# Designing a minibinder against a bacterial plasmid stabilization protein

The starting design was a helical minibinder of 80 residues that lay across the helices and a strand of its target, a bacterial plasmid stabilization system protein.

Starting design: MSKKEKAREELLELFRKHKEKVTKILEEIKKKDPRANLIFGILWGKMVKADKEGRLEEYVNRMTERNLEELVEDVKEILK

Target: MIVEFRKSFEKDLSKIKDETILQRIQKVIEEVENAENIGELSNIKKLKTDGDYYRIRVGDYRIGLKISDNIFVFIRALPRKDIYRYFP

The two are predicted to dock like this:
């Protein structure tokens, strides 16, 4: 799958102090890029909001994504408590 | 030539000229702060792998215009 990264995602990553979470997020990015379809991804759910927004669970964090034209756009990486408040 | 094609050719030129230097700098940055330049490091590492496999142009051709332009900017910044 083709991946794209928003500046907001990069900013969120710069705030994460837990190196284990960062390594797991990097692994998730690799998994998304290597996947042939969304069904191969674990811990992904579509949000109930309007649009094609998804989240991936990574420990206490959530990755906020948009999927458009077979491009997975990484938008946010926030604590679980914050993702539904600030994403999409 | 479109903006996407210009960014792609510029990225390829920068890669061919500076592959080893940029790779070394990113490795040193990662040792000090794994958060710093994380996305840049991921994309650059994938370009290095693709190059070893003879697929560099194929990989770069699949990048979005946004990623190409941001990566070109990142390479230029790190080389300052």
């Amino acid at each position: 799958m083709i991946v794209e990264f928003r500046k907001s995602f990069e900013k969120d990553l710069s705030k994460i102090k837990d190196e284990t979470i960062l390594q797991r997020i990097q692994k998730v990015i690799e998994e998304v890029e290597n996947a042939e379809n969304i069904g191969e991804l674990s811990n992904i759910k579509k949000l109930k909001t309007d649009g094609d927004y998804y989240r991936i669970r990574v420990g206490d964090y959530r990755i906020g994504l948009k999927i458009s034209d077979n491009i997975f756009v990484f938008i946010r990486a926030l604590p679980r408590k914050d993702i539904y408040r600030y994403f999409p | 030539m479109s903006k996407k094609e210009k960014a792609r050719e510029e990225l390829l030129e920068l890669f061919r000229k500076h592959k080893e230097k940029v790779t070394k700098i990113l490795e040193e940055i990662k040792k000090k702060d794994p958060r710093a330049n994380l996305i840049f490091g991921i994309l650059w590492g994938k370009m290095v792998k693709a190059d070893k496999e003879g697929r560099l142009e194929e990989y770069v051709n699949r990048m979005t215009e946004r990623n190409l332009e941001e990566l070109v900017e990142d390479v230029k910044e790190i080389l300052k």

From the binder's second helix, Leu38, Ile39 and Leu43 covered a hydrophobic patch formed by target Phe5, Phe9 and Leu13, while binder Lys46 made a salt bridge with target Glu33. In the preceding loop, binder Arg35 hydrogen-bonded to the backbone of target Ile16. Binder Thr64, Arg66 and Asn67 met the target strand at Val3 and Glu4. All the structures and outcomes here were predicted by computation, not measured.

1. Lys49Gln appeared inconsequential for predicted binding. Neither side chain at this second-helix position kept up a contact with the target, which probably explains why the charge made no difference. The starting design remained the template, the best design so far and the basis for the next step.

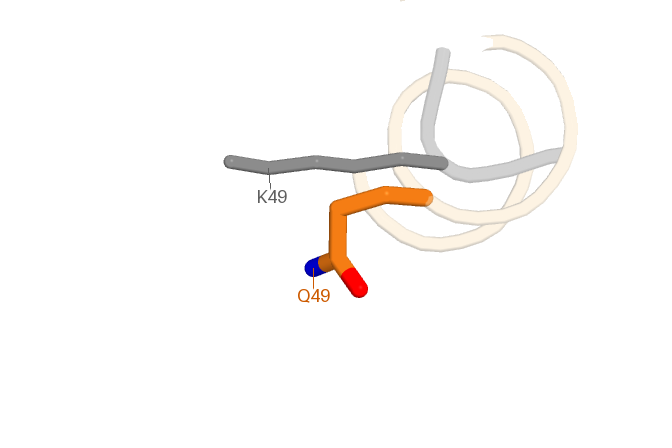
Lys49Gln, with the old side chain gray and the new one orange; target residues, blue in close-ups, are too distant to appear here. The close-ups each come from a single predicted structure, whose polar contacts are dashed; a bond that most other predictions lack is treated as absent in the text.

2. The modeled complex suggested that Arg35Gln/Ile42Ala/Arg66Met loosened binding relative to the template. The original residues had rested against target Ser14 and Leu22, Gln26, and Glu4, respectively. The variant could not be placed reliably, and with three sites changed together, no single substitution could be blamed.

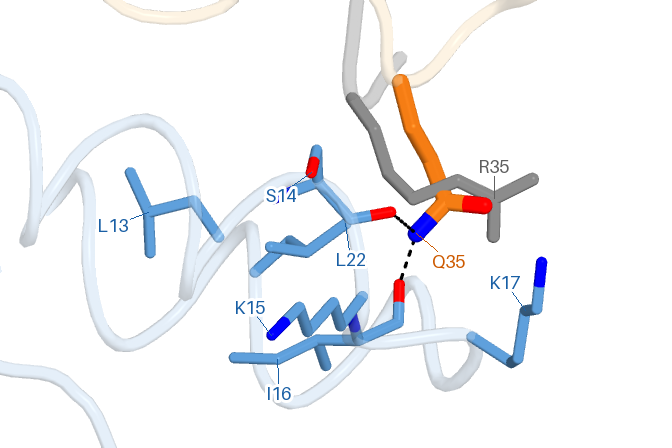
Arg35Gln, with target Ser14, Ile16 and Leu22.

3. With Gly41Tyr adopted, the target was expected to be held more tightly, and this variant became the template. Neither residue at this second-helix position made a lasting target contact, so direct contacts did not explain the gain. Elsewhere, the backbone of binder Ile39 gained a hydrogen bond to target Glu10, and binder Asn67 moved its hydrogen bond from the backbone of target Val3 to that of Phe5. Replacing a flexible glycine may have steadied the helix.

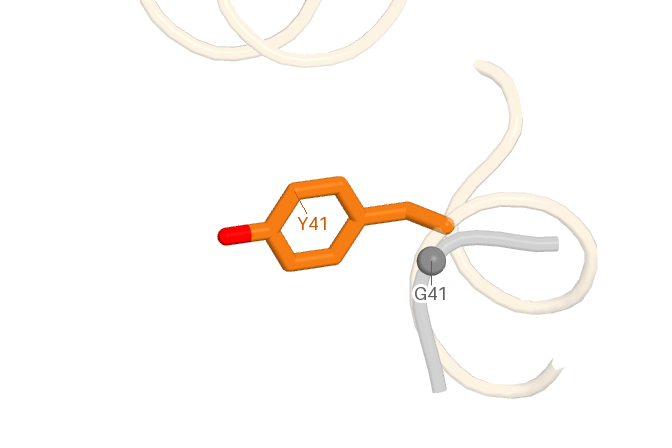
Gly41Tyr, with no target residue near enough to show.

4. For Glu70Lys, the computed verdict was no real change, and the template stayed. In the fourth helix, the glutamate had leaned on target Lys7, whereas the lysine formed a salt bridge with target Glu10. Binder Leu38 and the Ile39 backbone lost contacts, however, perhaps offsetting the new charge pair.

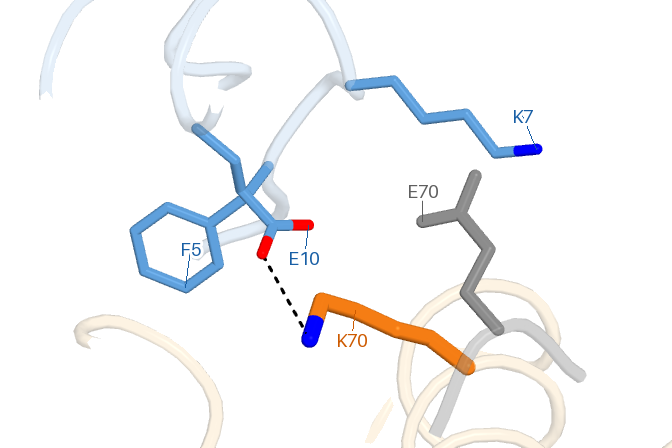
Glu70Lys, with target Phe5, Lys7 and Glu10.

5. With Ile39Tyr/Arg66Gln/Asn67Tyr, recognition of the target was predicted to deteriorate sharply. Binder Ile39 had nestled among target Phe5, Phe9, Glu10 and Leu13, while in the fourth helix binder Arg66 had paired with target Glu4 and binder Asn67 had bonded to the strand backbone. No dependable arrangement emerged for the variant. Crowding by either tyrosine, or the loss of the salt bridge, could have contributed.

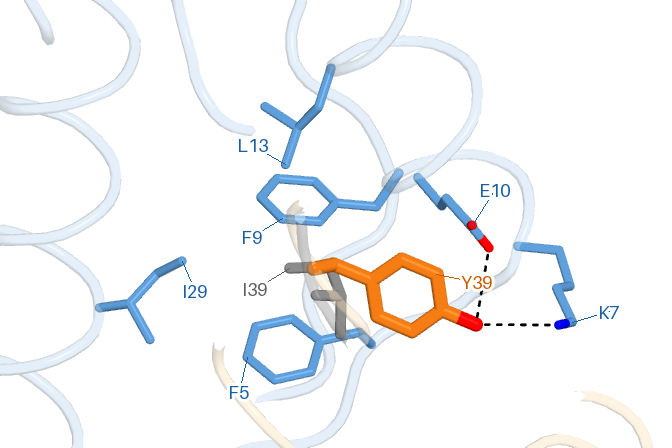
Ile39Tyr, with target Phe5, Phe9, Glu10 and Leu13.

6. Pro34Tyr/Ile39Glu/Asn67Tyr appeared highly detrimental to predicted binding. It replaced the loop proline that had touched target Glu19, along with the same isoleucine and asparagine, and left the binder's position uncertain. A carboxylate would plausibly be unwelcome in a hydrophobic patch beside target Glu10, though this step did not isolate that effect.

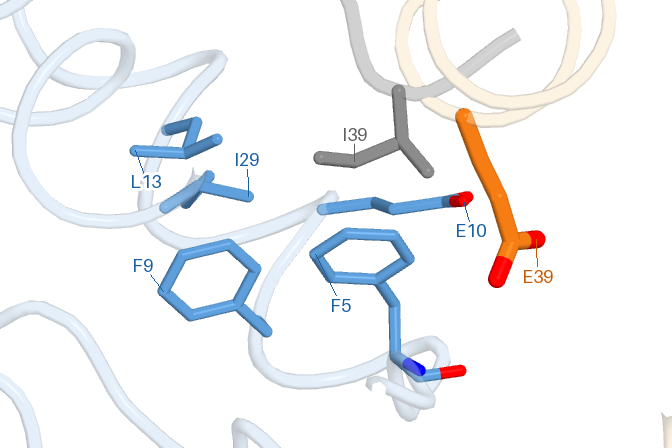
Ile39Glu, with target Phe5, Phe9, Glu10 and Leu13.

7. Modeling suggested that Phe40Pro loosened binding compared with the template. Both residues only grazed target Glu10, but neighboring binder Leu38 lost its contact with target Leu13, and binder Ile39 lost its backbone hydrogen bond. Proline lacks the amide hydrogen that a helix relies on, so it may have distorted this part of the second helix.

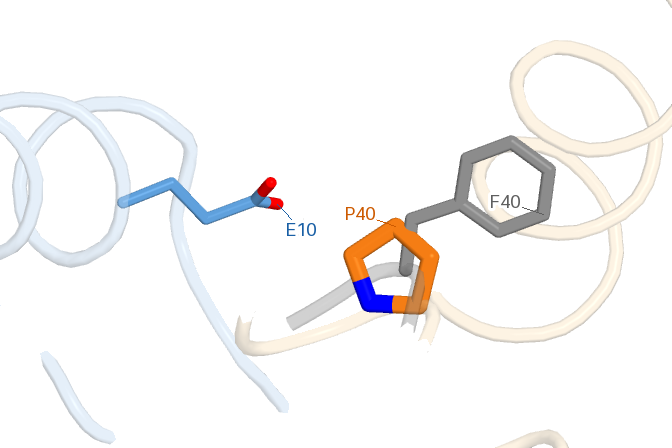
Phe40Pro, with target Glu10.

8. With Asn67Trp in place, the target was expected to be held far more weakly. The asparagine had lain against target Glu4 and hydrogen-bonded to the backbone of target Phe5, whereas the tryptophan variant found no convincing fit. A bulky ring seemed a poor replacement for a small amide beside this strand.

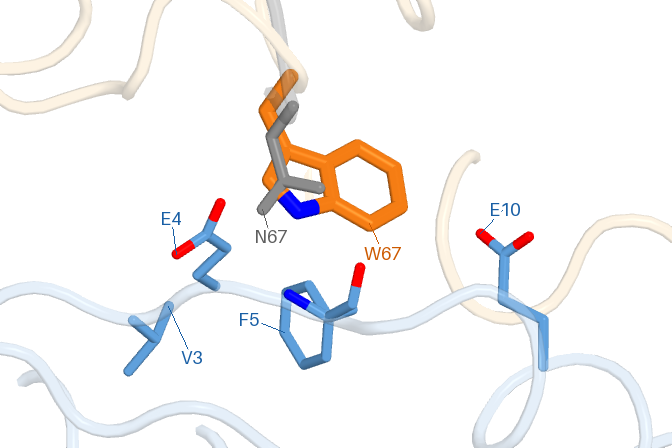
Asn67Trp, with target Val3, Glu4 and Phe5.

9. The computed verdict on Arg35Val was that it harmed binding. From the binder's loop, valine still met target Ser14 and Leu22 but no longer reached Ile16, and binder Leu38 came away from target Leu13. The short, branched side chain probably could not span the surface that arginine had covered.

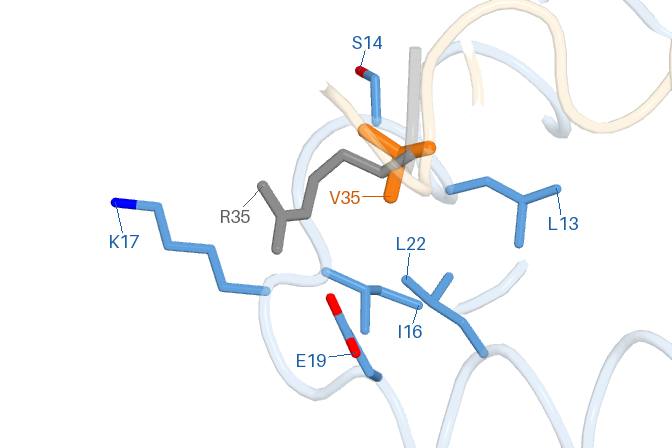
Arg35Val, with target Ser14, Ile16 and Leu22.

10. Under Arg35Tyr/Ile39Lys/Thr64Lys, predicted recognition deteriorated greatly. Besides replacing the loop arginine, this step put a charge where isoleucine had filled the hydrophobic patch. It also removed a loop threonine that had hydrogen-bonded to target Glu4 and touched target Ile71. The resulting complex was too uncertain to read, and any of the three could have been responsible.

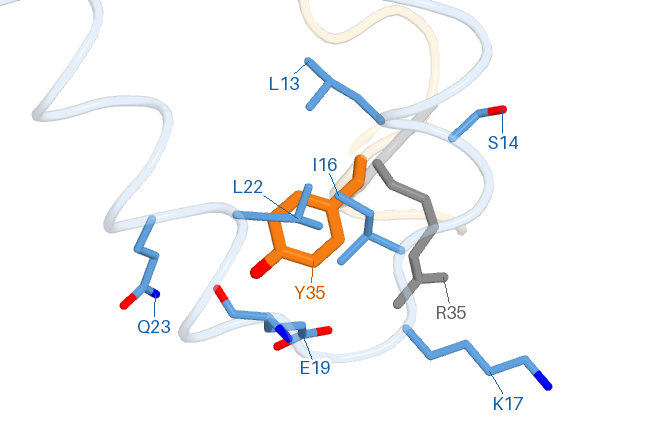
Arg35Tyr, laid onto the earlier design's pose, with target Ser14, Ile16, Glu19 and Leu22.

11. Pro34Lys/Leu38Asn/Ile39Tyr appeared strongly detrimental to modeled binding. Binder Leu38 had covered target Leu13 and Leu22, near the contacts of binder Pro34 and Ile39, and the variant had no trustworthy placement. A polar asparagine would likely suit those leucines poorly, although its effect could not be separated from the others.

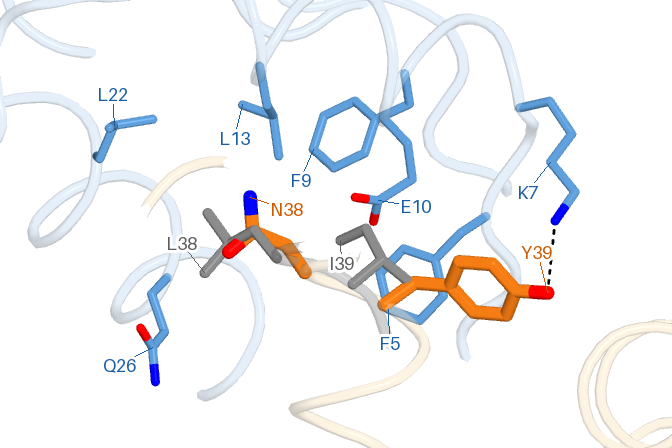
Ile39Tyr and Leu38Asn, with target Phe5, Phe9, Leu13 and Leu22.

12. The modeled complex indicated that Ile42Thr weakened binding relative to the template. In the second helix, threonine kept isoleucine's contact with target Gln26 and added a hydrogen bond to it, while contacts elsewhere were both gained and lost. The new bond may not have repaid the loss of nonpolar surface, since polar groups must give up water to pair at an interface.

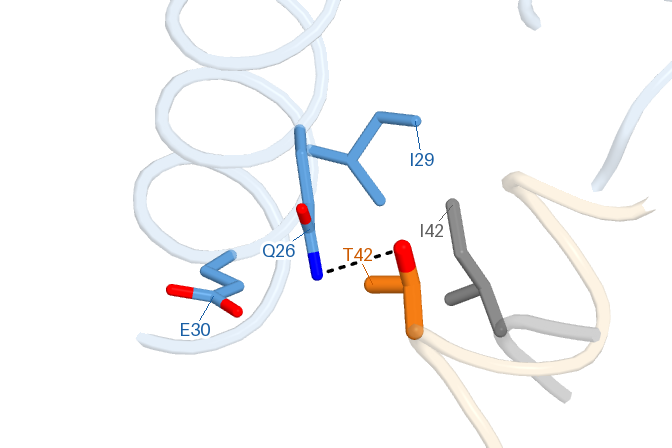
Ile42Thr, with target Gln26, Ile29 and Glu30.

13. With Asn67Gln, a tighter hold on the target was predicted, and the substitution joined Gly41Tyr in the template. Glutamine preserved the hydrogen bond to the backbone of target Phe5 but no longer lay against Glu4. The contacts alone did not explain the gain; perhaps the longer side chain presented its amide more comfortably.

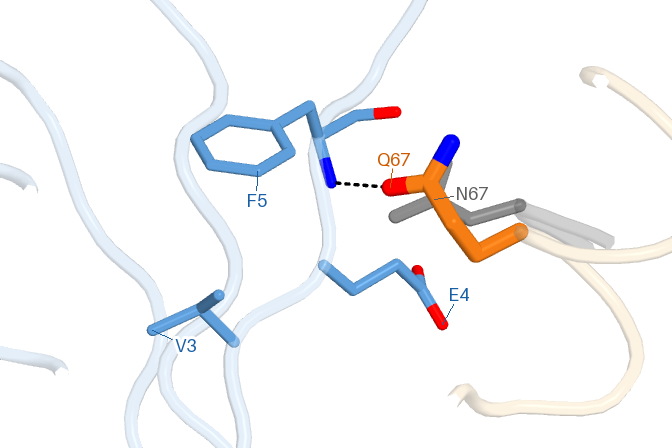
Asn67Gln, with target Val3, Glu4 and Phe5.

14. For Lys46Asn/Glu70Tyr/Asp74Glu, the computed verdict was a large loss of binding. Binder position 46 traded its salt bridge with target Glu33 for a hydrogen bond. In the fourth helix, binder Tyr70 bonded to target Glu10 where glutamate had touched target Lys7, and binder position 74 lost its salt bridge to that lysine. Giving up the charge pairs plausibly outweighed the new bonds.

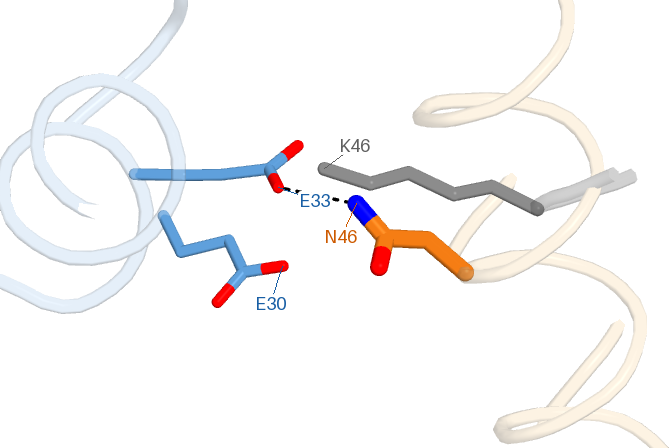
Lys46Asn, with target Glu30 and Glu33.

15. With Ala36Lys/Leu38Phe/Lys46Arg, recognition was predicted to improve greatly, and all three entered the template. Where leucine had touched target Leu13, binder Phe38 also reached target Leu22, Ile25 and Gln26. Binder Arg46 kept the salt bridge to target Glu33, lay along Glu30 and hydrogen-bonded to Asn34. Position 36, in the binder's loop, had no persistent contact before or after. The broader ring and the arginine's extra hydrogen-bond donors both seemed useful, but neither was tested alone.

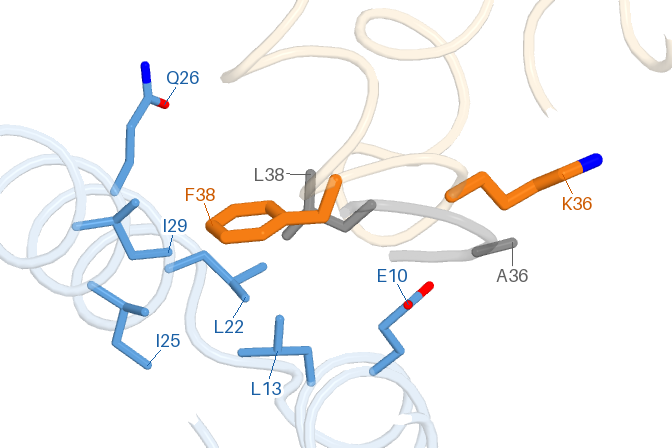
Leu38Phe and Ala36Lys, with target Leu13, Leu22, Ile25 and Gln26.

16. Pro34Ile/Phe38Leu/Tyr41Gly appeared severely detrimental to predicted binding. Binder Ile34 met target Glu19 as proline had, but binder Leu38 only brushed the surface that phenylalanine had covered, and binder Gly41 lost tyrosine's faint touch on target Gln26. Poorer packing and a more flexible helix were both plausible causes.

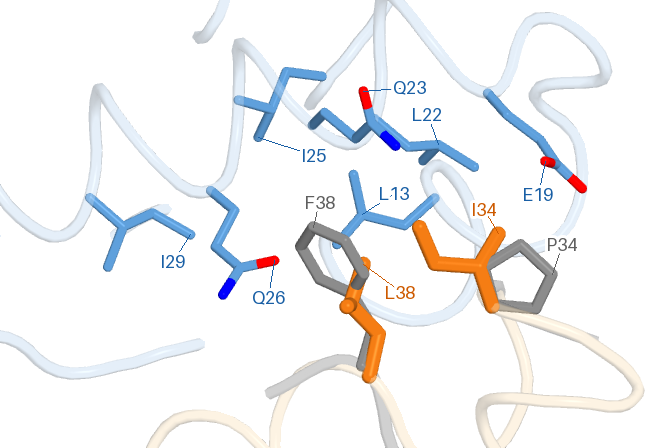
Phe38Leu and Pro34Ile, with target Leu13, Glu19, Leu22 and Ile25.

17. The model suggested that Arg35Met greatly loosened binding compared with the template. Methionine lay against target Leu13, Ser14 and Leu22 but lost the hydrogen bond to the backbone of Ile16, and binder Pro34, Phe38 and Ile42 each lost some packing. Taken with the valine result, this suggested that arginine's length and polar tip together anchored the loop.

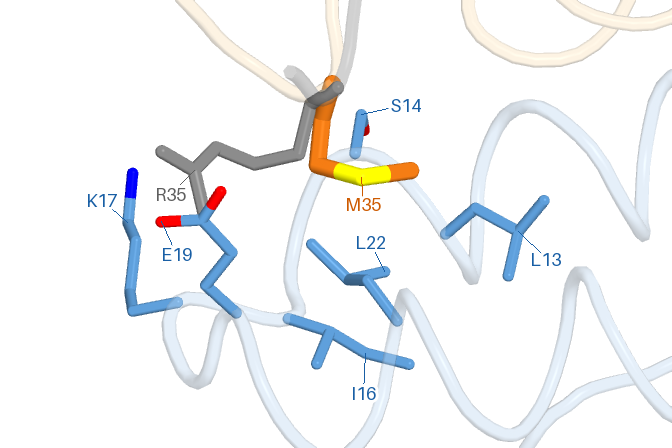
Arg35Met, with target Leu13, Ser14, Ile16 and Leu22.

The best design came from step 15 and carried Ala36Lys/Leu38Phe/Gly41Tyr/Lys46Arg/Asn67Gln. Its interface was modeled with confidence, and it was predicted to bind far better than the starting design.

Final design: MSKKEKAREELLELFRKHKEKVTKILEEIKKKDPRKNFIFYILWGRMVKADKEGRLEEYVNRMTERQLEELVEDVKEILK

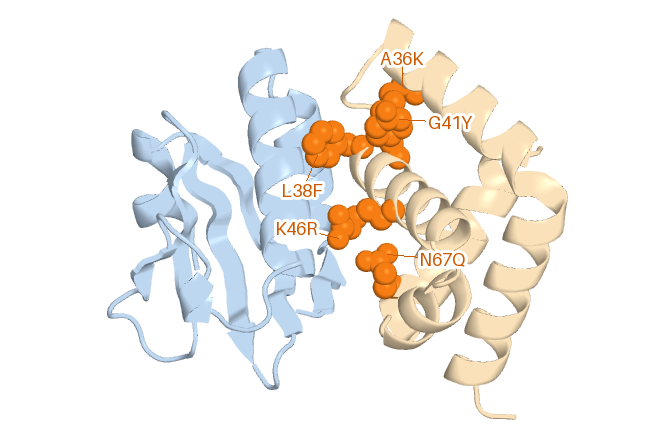
The final complex, with the target pale blue, the binder pale orange and the side chains that differ from the start as orange spheres.

So what did this target want from a binder? The predictions favored a hydrophobic center on the second helix: Phe38 against target Leu13, Leu22 and Ile25, binder Ile39 and Leu43 over target Phe5, and binder Ile42 beside target Gln26 and Ile29. Around that center, they favored polar side chains on the binder: Arg35 reaching the backbone of target Ile16, a positive residue at 46 facing target Glu33, and glutamine at 67 beside the target strand. Tyrosine was preferred to glycine at binder position 41, despite making little contact.

The predictions argued against valine or methionine at binder position 35, proline at 40, threonine at 42 and tryptophan at 67. Charged or aromatic residues at 39 and asparagine at 38 also fared badly, though only in combination with other substitutions. An added salt bridge or hydrogen bond did not ensure better predicted binding when packing was lost elsewhere.